# Side-chain replacements in a nanobody modelled against a DUF1027 protein

Target, a DUF1027 domain-containing protein from the Terrabacteria group: MIIETEVGSFEIVKNYRDAFDITKFVERYVDVAFDRYTYIVGDMASDILRLRGFSQDPKGVNGYKKIPDYINESCNHNCPFYVLKRIKKEQVKV

Starting binder, a 126-residue nanobody (VHH): QVQLQESGGGLVQAGGSLRLSCAASGSNLSNHPMGWYRQAPGKEREFVAGISSKGYKIYADSVKGRFTISRDNAKNTVYLQMNSLKPEDTAVYYCAVKGDPGASLMALVGLGNLYWGQGTQVTVSS

A model of the two together, with the target as the first chain:
Amino acid sequence: MIIETEVGSFEIVKNYRDAFDITKFVERYVDVAFDRYTYIVGDMASDILRLRGFSQDPKGVNGYKKIPDYINESCNHNCPFYVLKRIKKEQVKV
Amino acid sequence: QVQLQESGGGLVQAGGSLRLSCAASGSNLSNHPMGWYRQAPGKEREFVAGISSKGYKIYADSVKGRFTISRDNAKNTVYLQMNSLKPEDTAVYYCAVKGDPGASLMALVGLGNLYWGQGTQVTVSS
Repeated sequence: MIIETEVGSFEIVKNYRDAFDITKFVERYVDVAFDRYTYIVGDMASDILRLRGFSQDPKGVNGYKKIPDYINESCNHNCPFYVLKRIKKEQVKV
Repeated sequence: QVQLQESGGGLVQAGGSLRLSCAASGSNLSNHPMGWYRQAPGKEREFVAGISSKGYKIYADSVKGRFTISRDNAKNTVYLQMNSLKPEDTAVYYCAVKGDPGASLMALVGLGNLYWGQGTQVTVSS
């Protein structure tokens, strides 16, 4: 599934227990915090949506291969969560 | 009582374009999520695209970058612009609305609690 919003276009890679709410996602999105990340994970571990960005570089400190470990640490008792992958990130020279 | 009427289907060659319209009557649907679905012969009906009351959009992977959903609330109408059509897009296309106002956009992906139009045939020749 592909979503289009004012903060970007994303593929829904995972939507565990129907966690994804597009309105709440857009409300929580902060450009300076997330624009640089290819992956965004949302979780409901505390009944409040929390977003975290992960990079496309699998070997980075925030590499996308760390997403499973983050989920295991943050989503005790199978909390609802989702994983988004950014599509058509503009390649604009500054 | 809501009535949905699709139009704009037809025969088109591969690579061509069509624009489908879904006119609603009997109720103002501006606060409802609405979607397009399709059913090829012998296959299950599948989700194609959806639009929320706020204009957020969701697409099936198979139509990404080729189809665009939009709405005109003043006309109580939803559109599907279909570009770069492929023979695999051949199907009856259905417009639908979720019965609950303010339902989640993601709720359109499930086929439950939908009010359906009559459908319009789209045939893409190779």

The site combines the target's N-terminal segment, which includes a strand from Ile2 to Thr5, with a helix bearing Ile22, Thr23 and Val26. Numbering is sequential along each chain and follows no antibody scheme.

In the binder's CDR2, Lys57 and Tyr59 form backbone-to-backbone hydrogen bonds with target Glu4 and Ile2, respectively. Binder Tyr56 lies between the target's strand and helix, and Ile58 rests against target Met1 and Ile3. From CDR3, Leu105 meets target Ile22, Met106 meets Ile12 and Phe20, and Val109 meets Met1. Framework residues Phe47, Asp61 and Lys64 also reach the target's N-terminus.

All structures and all effects of sequence changes described here are computed, not measured. Each candidate is built from, and compared with, the best design so far, called the reference. Replacements are always in the binder.

## 1. Y56V

When Y56V is put into the binder, predicted affinity falls. The ring of Tyr56 touches target Thr5 on the strand and Ile22, Thr23 and Val26 on the helix, whereas the valine candidate cannot be placed reliably on the target. Valine is hydrophobic but short, and probably cannot span this surface. The starting design remains the reference.

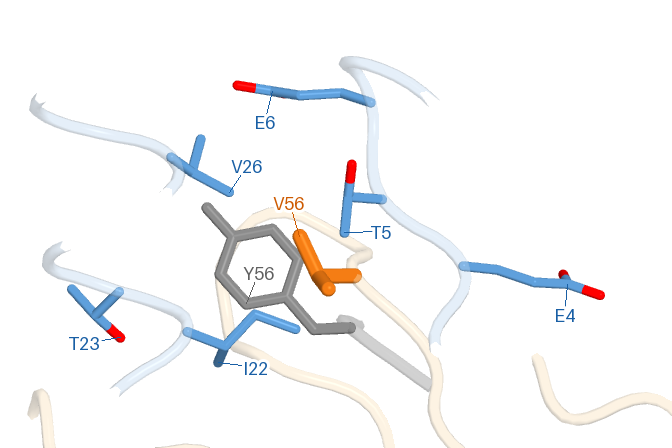
Y56V near target Thr5, Ile22, Thr23 and Val26, with the old side chain gray, the new one orange and target residues blue. Each close-up shows one of several predicted models, with close polar atoms joined by dashes; the text goes by what most predictions agree on, which may be fewer bonds.

## 2. Y56W

Taken on its own, Y56W is predicted to favor binding. Tryptophan keeps the tyrosine's contacts with target Thr5, Ile22, Thr23 and Val26 and adds a hydrogen bond to Glu6. The indole offers both a broad nonpolar face and an NH donor, a combination that plausibly suits a hydrophobic patch with an acidic residue at its edge. Trp56 is carried forward in the new reference.

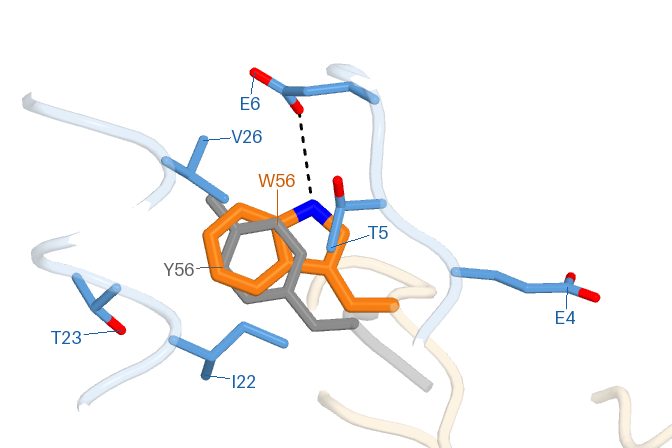
Y56W with target Thr5, Glu6, Ile22, Thr23 and Val26.

## 3. W56M and I58Y

Introduced together, W56M and I58Y give a severely compromised computed affinity. No dependable binding arrangement emerges, so the new contacts are unknown. Methionine lacks the ring and donor that Trp56 presents to the target, while tyrosine may crowd the space Ile58 occupies against target Met1 and Ile3. Either could be responsible, and neither is kept.

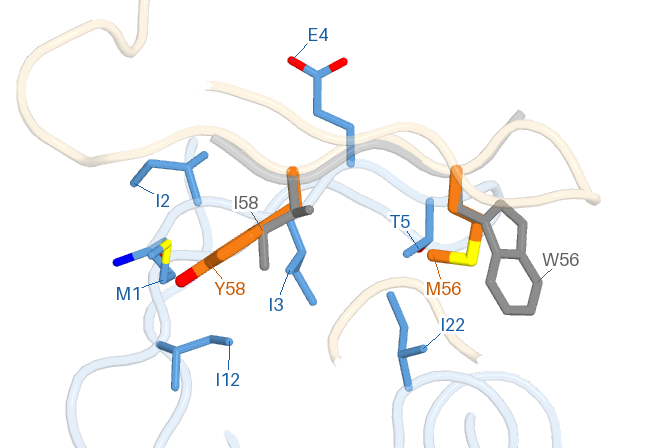
W56M and I58Y laid onto the reference pose, with target Met1, Ile3, Thr5 and Ile22.

## 4. K57P

For K57P, the predicted outcome is a large loss of affinity. Lys57 holds target Glu4 through a hydrogen bond between backbones, and with proline the position of the binder becomes uncertain. Proline has no amide hydrogen and restricts backbone geometry, so it likely disrupts the pairing of CDR2 with the target strand. Lys57 stays.

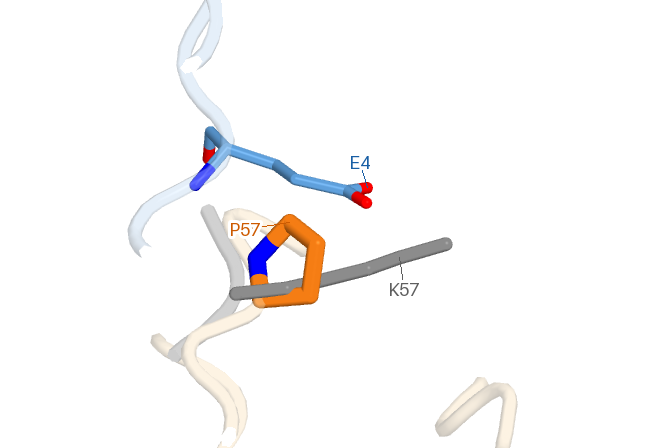
K57P laid onto the reference pose, beside target Glu4.

## 5. W56Y and V109L

When W56Y and V109L enter the binder, modelled affinity falls. Tyr56 touches target Thr5, Glu6, Ile22 and Val26, but the Thr23 contact and the hydrogen bond to Glu6 are gone. Leu109 meets target Met1 just as valine does. Since W56Y reverses the gain of candidate 2, it is the likelier cause, and leucine evidently does not make up the difference. The reference is unchanged.

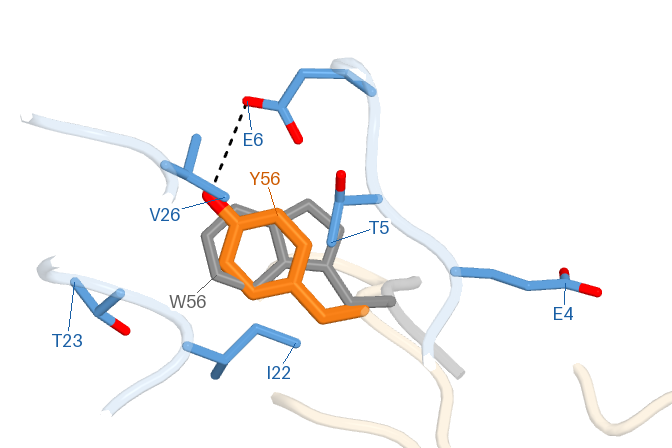
W56Y with target Thr5, Glu6, Ile22, Thr23 and Val26.

## 6. Y59W and V109E

Taken as a pair, Y59W and V109E appear to disfavor binding in the prediction. Trp59 preserves the backbone bond to target Ile2, but its side chain leans on Ile2 instead of Glu4. Glu109 still touches target Met1, now setting a charge beside a nonpolar side chain. Binder Lys57 gains a salt bridge to target Glu4, which is not enough to offset the cost of the shifted ring, the added charge or both. The pair is dropped.

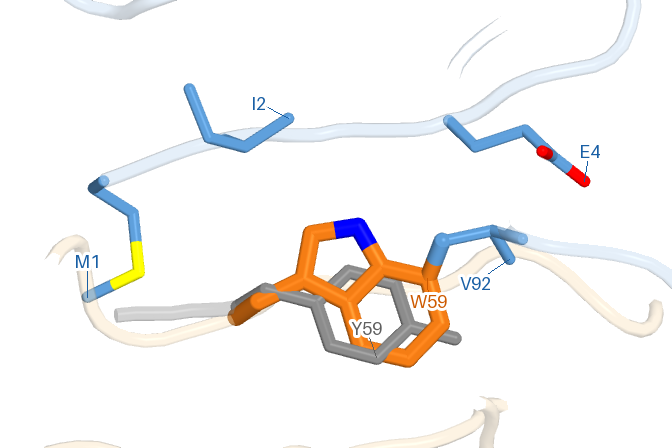
Y59W with target Met1, Ile2 and Glu4.

## 7. W56Y and G110T

With W56Y and G110T introduced, the expected affinity is compromised. Tyr56 retains target Thr5, Ile22 and Val26 but loses Thr23 and the bond to Glu6. Position 110, in CDR3, has no lasting contact with the target as either glycine or threonine. The loss is consistent with removal of the indole, although an indirect effect on the loop cannot be excluded. The reference stands.

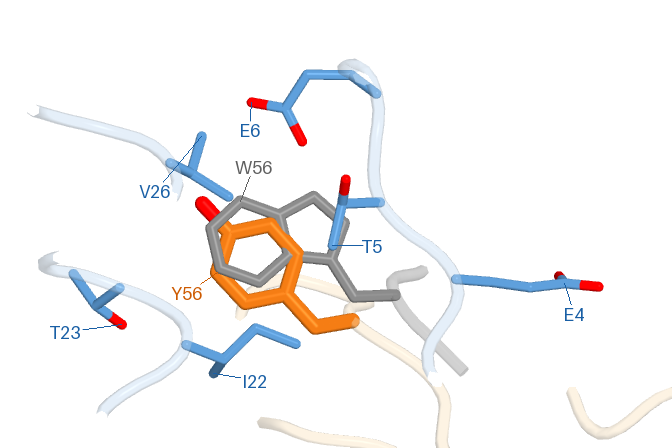
W56Y beside target Thr5, Glu6, Ile22, Thr23 and Val26.

## 8. K57N and I58Y

The predicted outcome of K57N with I58Y is a large loss of affinity, and the complex has no well-defined arrangement. Unlike proline, asparagine can in principle maintain the backbone bond to target Glu4. Tyrosine at 58 also appears in candidate 3, which raises the suspicion that it fits poorly against target Met1 and Ile3, but neither candidate isolates it. Both replacements are discarded.

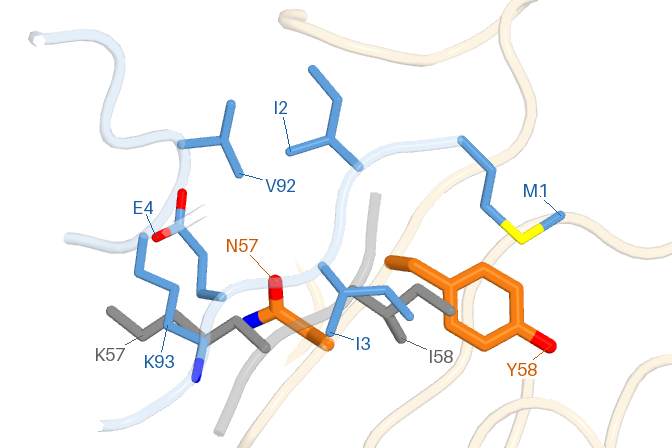
K57N and I58Y with target Met1, Ile2, Ile3 and Glu4.

## 9. I58T and L105V

When the binder receives I58T and L105V, predicted affinity falls steeply. In the reference, Ile58 covers target Met1 and Ile3, and Leu105 lies against target Ile22; the candidate yields no trustworthy placement. Both side chains become smaller and threonine adds polarity, so hydrophobic contact may be weakened at strand and helix at once. The reference is retained.

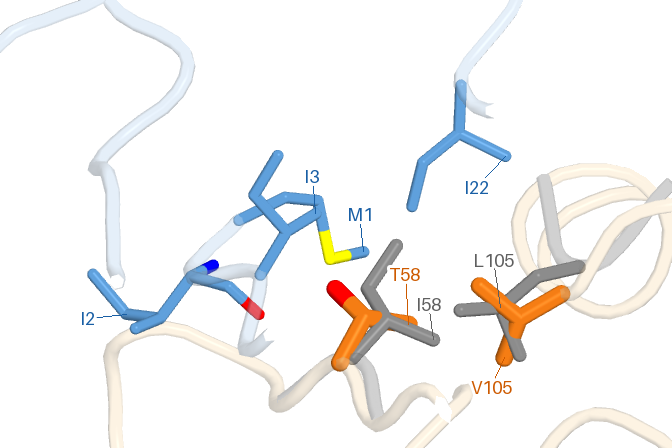
I58T and L105V laid onto the reference pose, with target Met1, Ile3 and Ile22.

## 10. I58L and Y59F

Taken together, I58L and Y59F are predicted to favor binding. Leu58 keeps target Met1 but gives up Ile3. Phe59 preserves both the backbone bond to target Ile2 and the contact with Glu4, suggesting that the tyrosine hydroxyl is dispensable. Elsewhere, binder Trp56 now rests against target Glu6 as well as bonding to it, while Val109 largely withdraws from target Met1.

These conservative replacements may let CDR2 settle slightly differently, but the contacts do not clearly explain the gain or assign it to either one. Both are carried forward in the new reference.

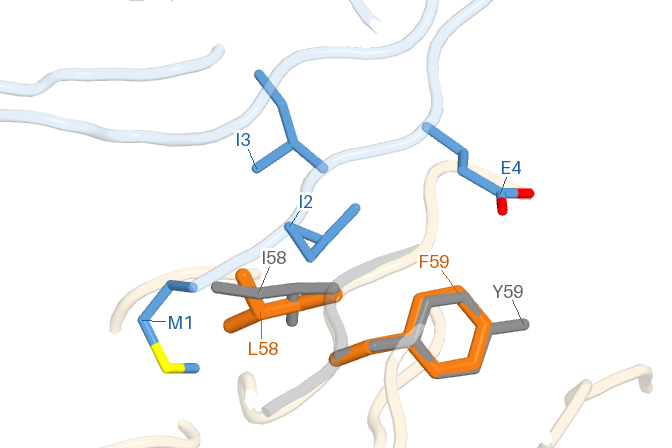
I58L and Y59F with target Met1, Ile2, Ile3 and Glu4.

## 11. W56N

Introduced into the binder, W56N compromises the computed affinity. Asparagine still reaches target Thr5 and Ile22, but it loses Glu6, Thr23 and Val26. Although its amide can donate hydrogen bonds, it makes none to Glu6, which suggests that a donor needs the indole's reach to be useful here. Trp56 stays.

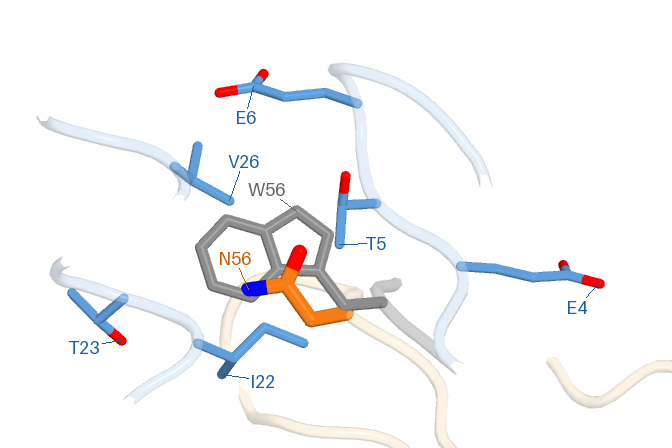
W56N with target Thr5, Glu6, Ile22, Thr23 and Val26.

## 12. W56L and S104I

For W56L with S104I, the prediction is a large loss of affinity, with no settled position for the binder. Leucine cannot reproduce the flat face of Trp56 or its bond to target Glu6. Ser104, in CDR3, only grazes target Ile22, and a branched nonpolar side chain may fit badly at the start of that helix. The effects cannot be separated, and the reference is unchanged.

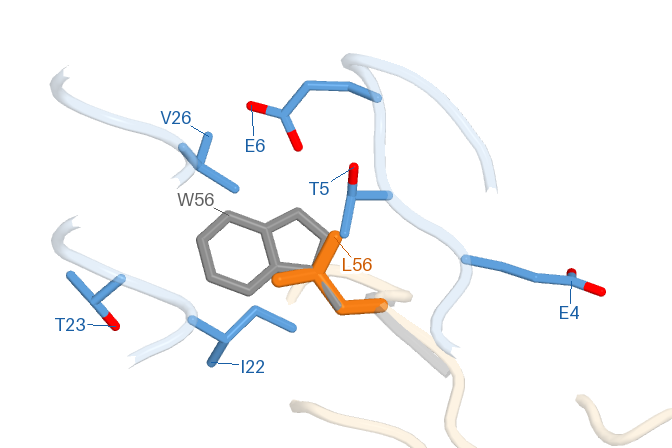
W56L laid onto the reference pose, with target Thr5, Glu6, Ile22, Thr23 and Val26.

## 13. W56S and F59K

When W56S and F59K are put into the binder, modelled affinity falls sharply, and the binding arrangement is unresolved. The pair removes the ring bridging the target's strand and helix and the ring lying against target Glu4. Lysine might be expected to complement that glutamate, but any such attraction does not rescue the candidate. Neither replacement is kept.

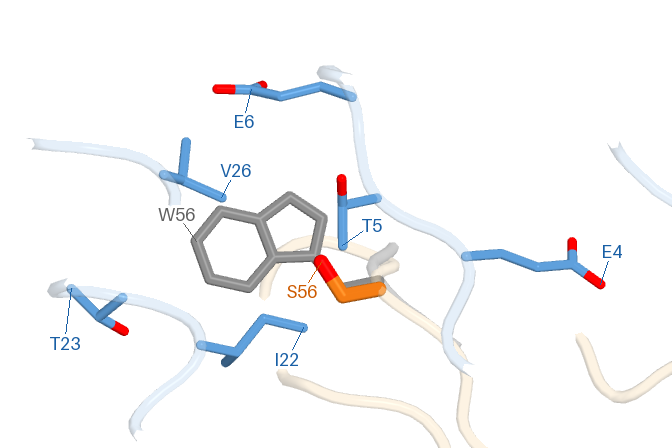
W56S with target Thr5, Glu6, Ile22, Thr23 and Val26.

## 14. W56Y and F59V

In combination, W56Y and F59V are predicted to disfavor binding strongly. Tyr56 again lacks target Thr23 and the hydrogen bond to Glu6. Val59 keeps the backbone bond to target Ile2 but no longer reaches Glu4, while binder Val109 regains target Met1. The loss is larger than in the earlier candidates containing W56Y, hinting that the ring at 59 contributes, although those have a different reference. The pair is dropped.

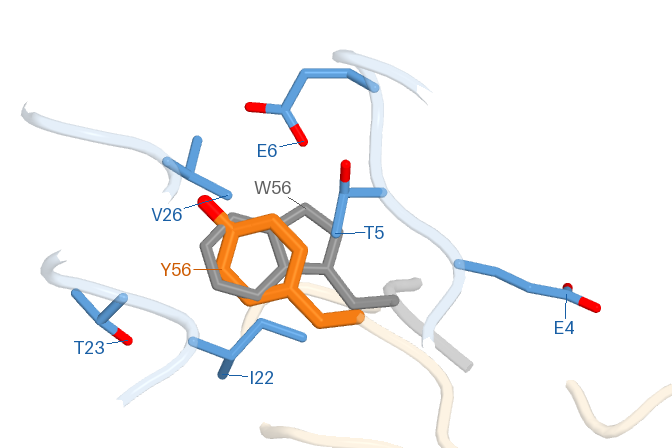
W56Y near target Glu4, Thr5, Glu6, Ile22, Thr23 and Val26.

## 15. L58E and F59S

Introducing L58E and F59S severely compromises the expected affinity. No reliable complex is obtained. Glutamate would put a charge where Leu58 meets target Met1, and serine would remove the ring that covers target Glu4. Backbone pairing remains chemically possible, so the result suggests that it needs support from the side chains. The reference stands.

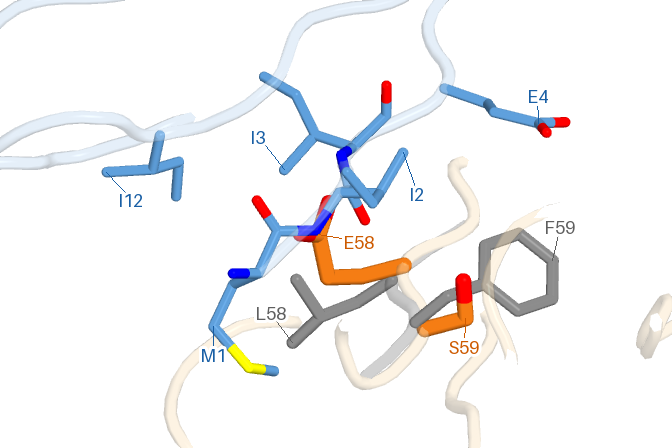
L58E and F59S laid onto the reference pose, with target Met1, Ile2, Ile3 and Glu4.

## 16. W56Y and V109L

The predicted outcome of W56Y with V109L, now alongside Leu58 and Phe59, is a loss of affinity. Leu109 makes firmer contact with target Met1 than the valine, which only brushes it. Tyr56, however, keeps just target Thr5, Ile22 and Val26, giving up Glu6 and Thr23. As in candidate 5, the longer side chain at 109 apparently cannot compensate for the indole. Neither replacement is carried forward.

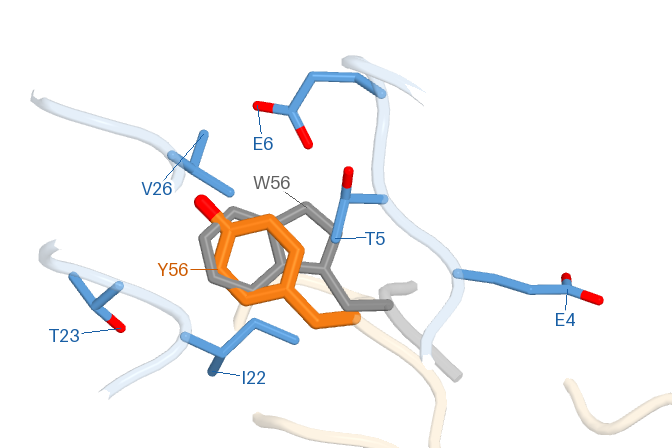
W56Y with target Thr5, Glu6, Ile22, Thr23 and Val26.

## 17. G55L and S104D

When G55L and S104D are put into the binder, predicted affinity rises. Position 55 makes no persistent target contact before or after. Where Ser104 only grazes target Ile22, Asp104 sits against Asp21 and Ile22 and forms hydrogen bonds to the backbone of Ile22 and Thr23 and to the Thr23 side chain.

The first turn of a helix exposes backbone NH groups, and a carboxylate is well suited to cap them. This plausibly outweighs the like charge of nearby target Asp21. The contacts point to Asp104, but a contribution from Leu55 cannot be excluded, and both are carried forward.

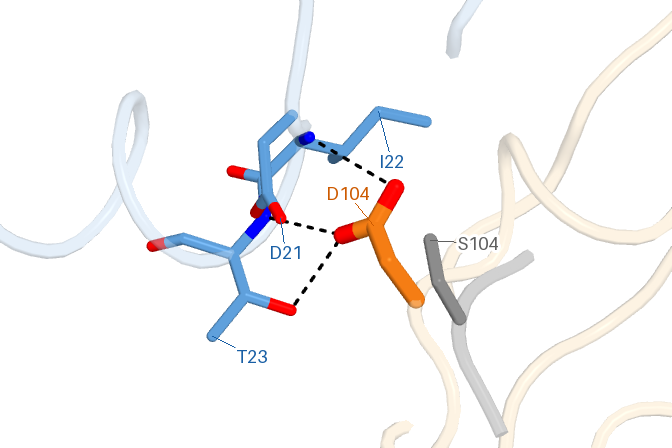
S104D with target Asp21, Ile22 and Thr23.

## Final design

Candidate 17 is the best design overall. It carries G55L, Y56W, I58L, Y59F and S104D, its interface is modelled with confidence, and its predicted binding is far better than that of the starting nanobody.

Final sequence: QVQLQESGGGLVQAGGSLRLSCAASGSNLSNHPMGWYRQAPGKEREFVAGISSKLWKLFADSVKGRFTISRDNAKNTVYLQMNSLKPEDTAVYYCAVKGDPGADLMALVGLGNLYWGQGTQVTVSS

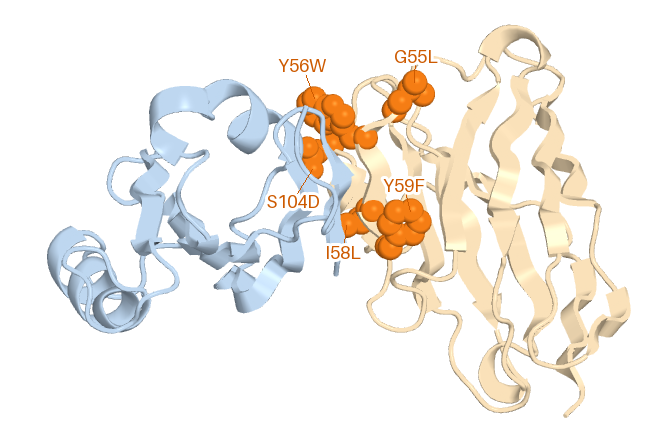
The final complex, with the target pale blue, the binder pale orange and side chains that differ from the start as orange spheres.

## What the target wants from a binder

The predictions favor a CDR2 that pairs its backbone with target Ile2 and Glu4 through positions 59 and 57. Position 56 has the clearest side-chain preference: tryptophan, which spans target Thr5, Ile22, Thr23 and Val26 and bonds to Glu6. The favored designs have leucine or isoleucine at 58, against target Met1, and phenylalanine or tyrosine at 59, against target Glu4. Leucine with phenylalanine is the better pair.

In CDR3, the predictions favor aspartate at 104 to meet the start of the target helix, though it is tested only alongside Leu55. The final design also retains nonpolar Leu105 and Met106 against the patch formed by target Ile12, Phe20 and Ile22, and framework Phe47, Asp61 and Lys64 around target Met1 and Ile2.

The predictions argue against proline at 57 and against side chains smaller than tryptophan at 56. On the weaker evidence of paired replacements, they also disfavor aromatic, polar or charged residues at 58, and either removing or enlarging the ring at 59.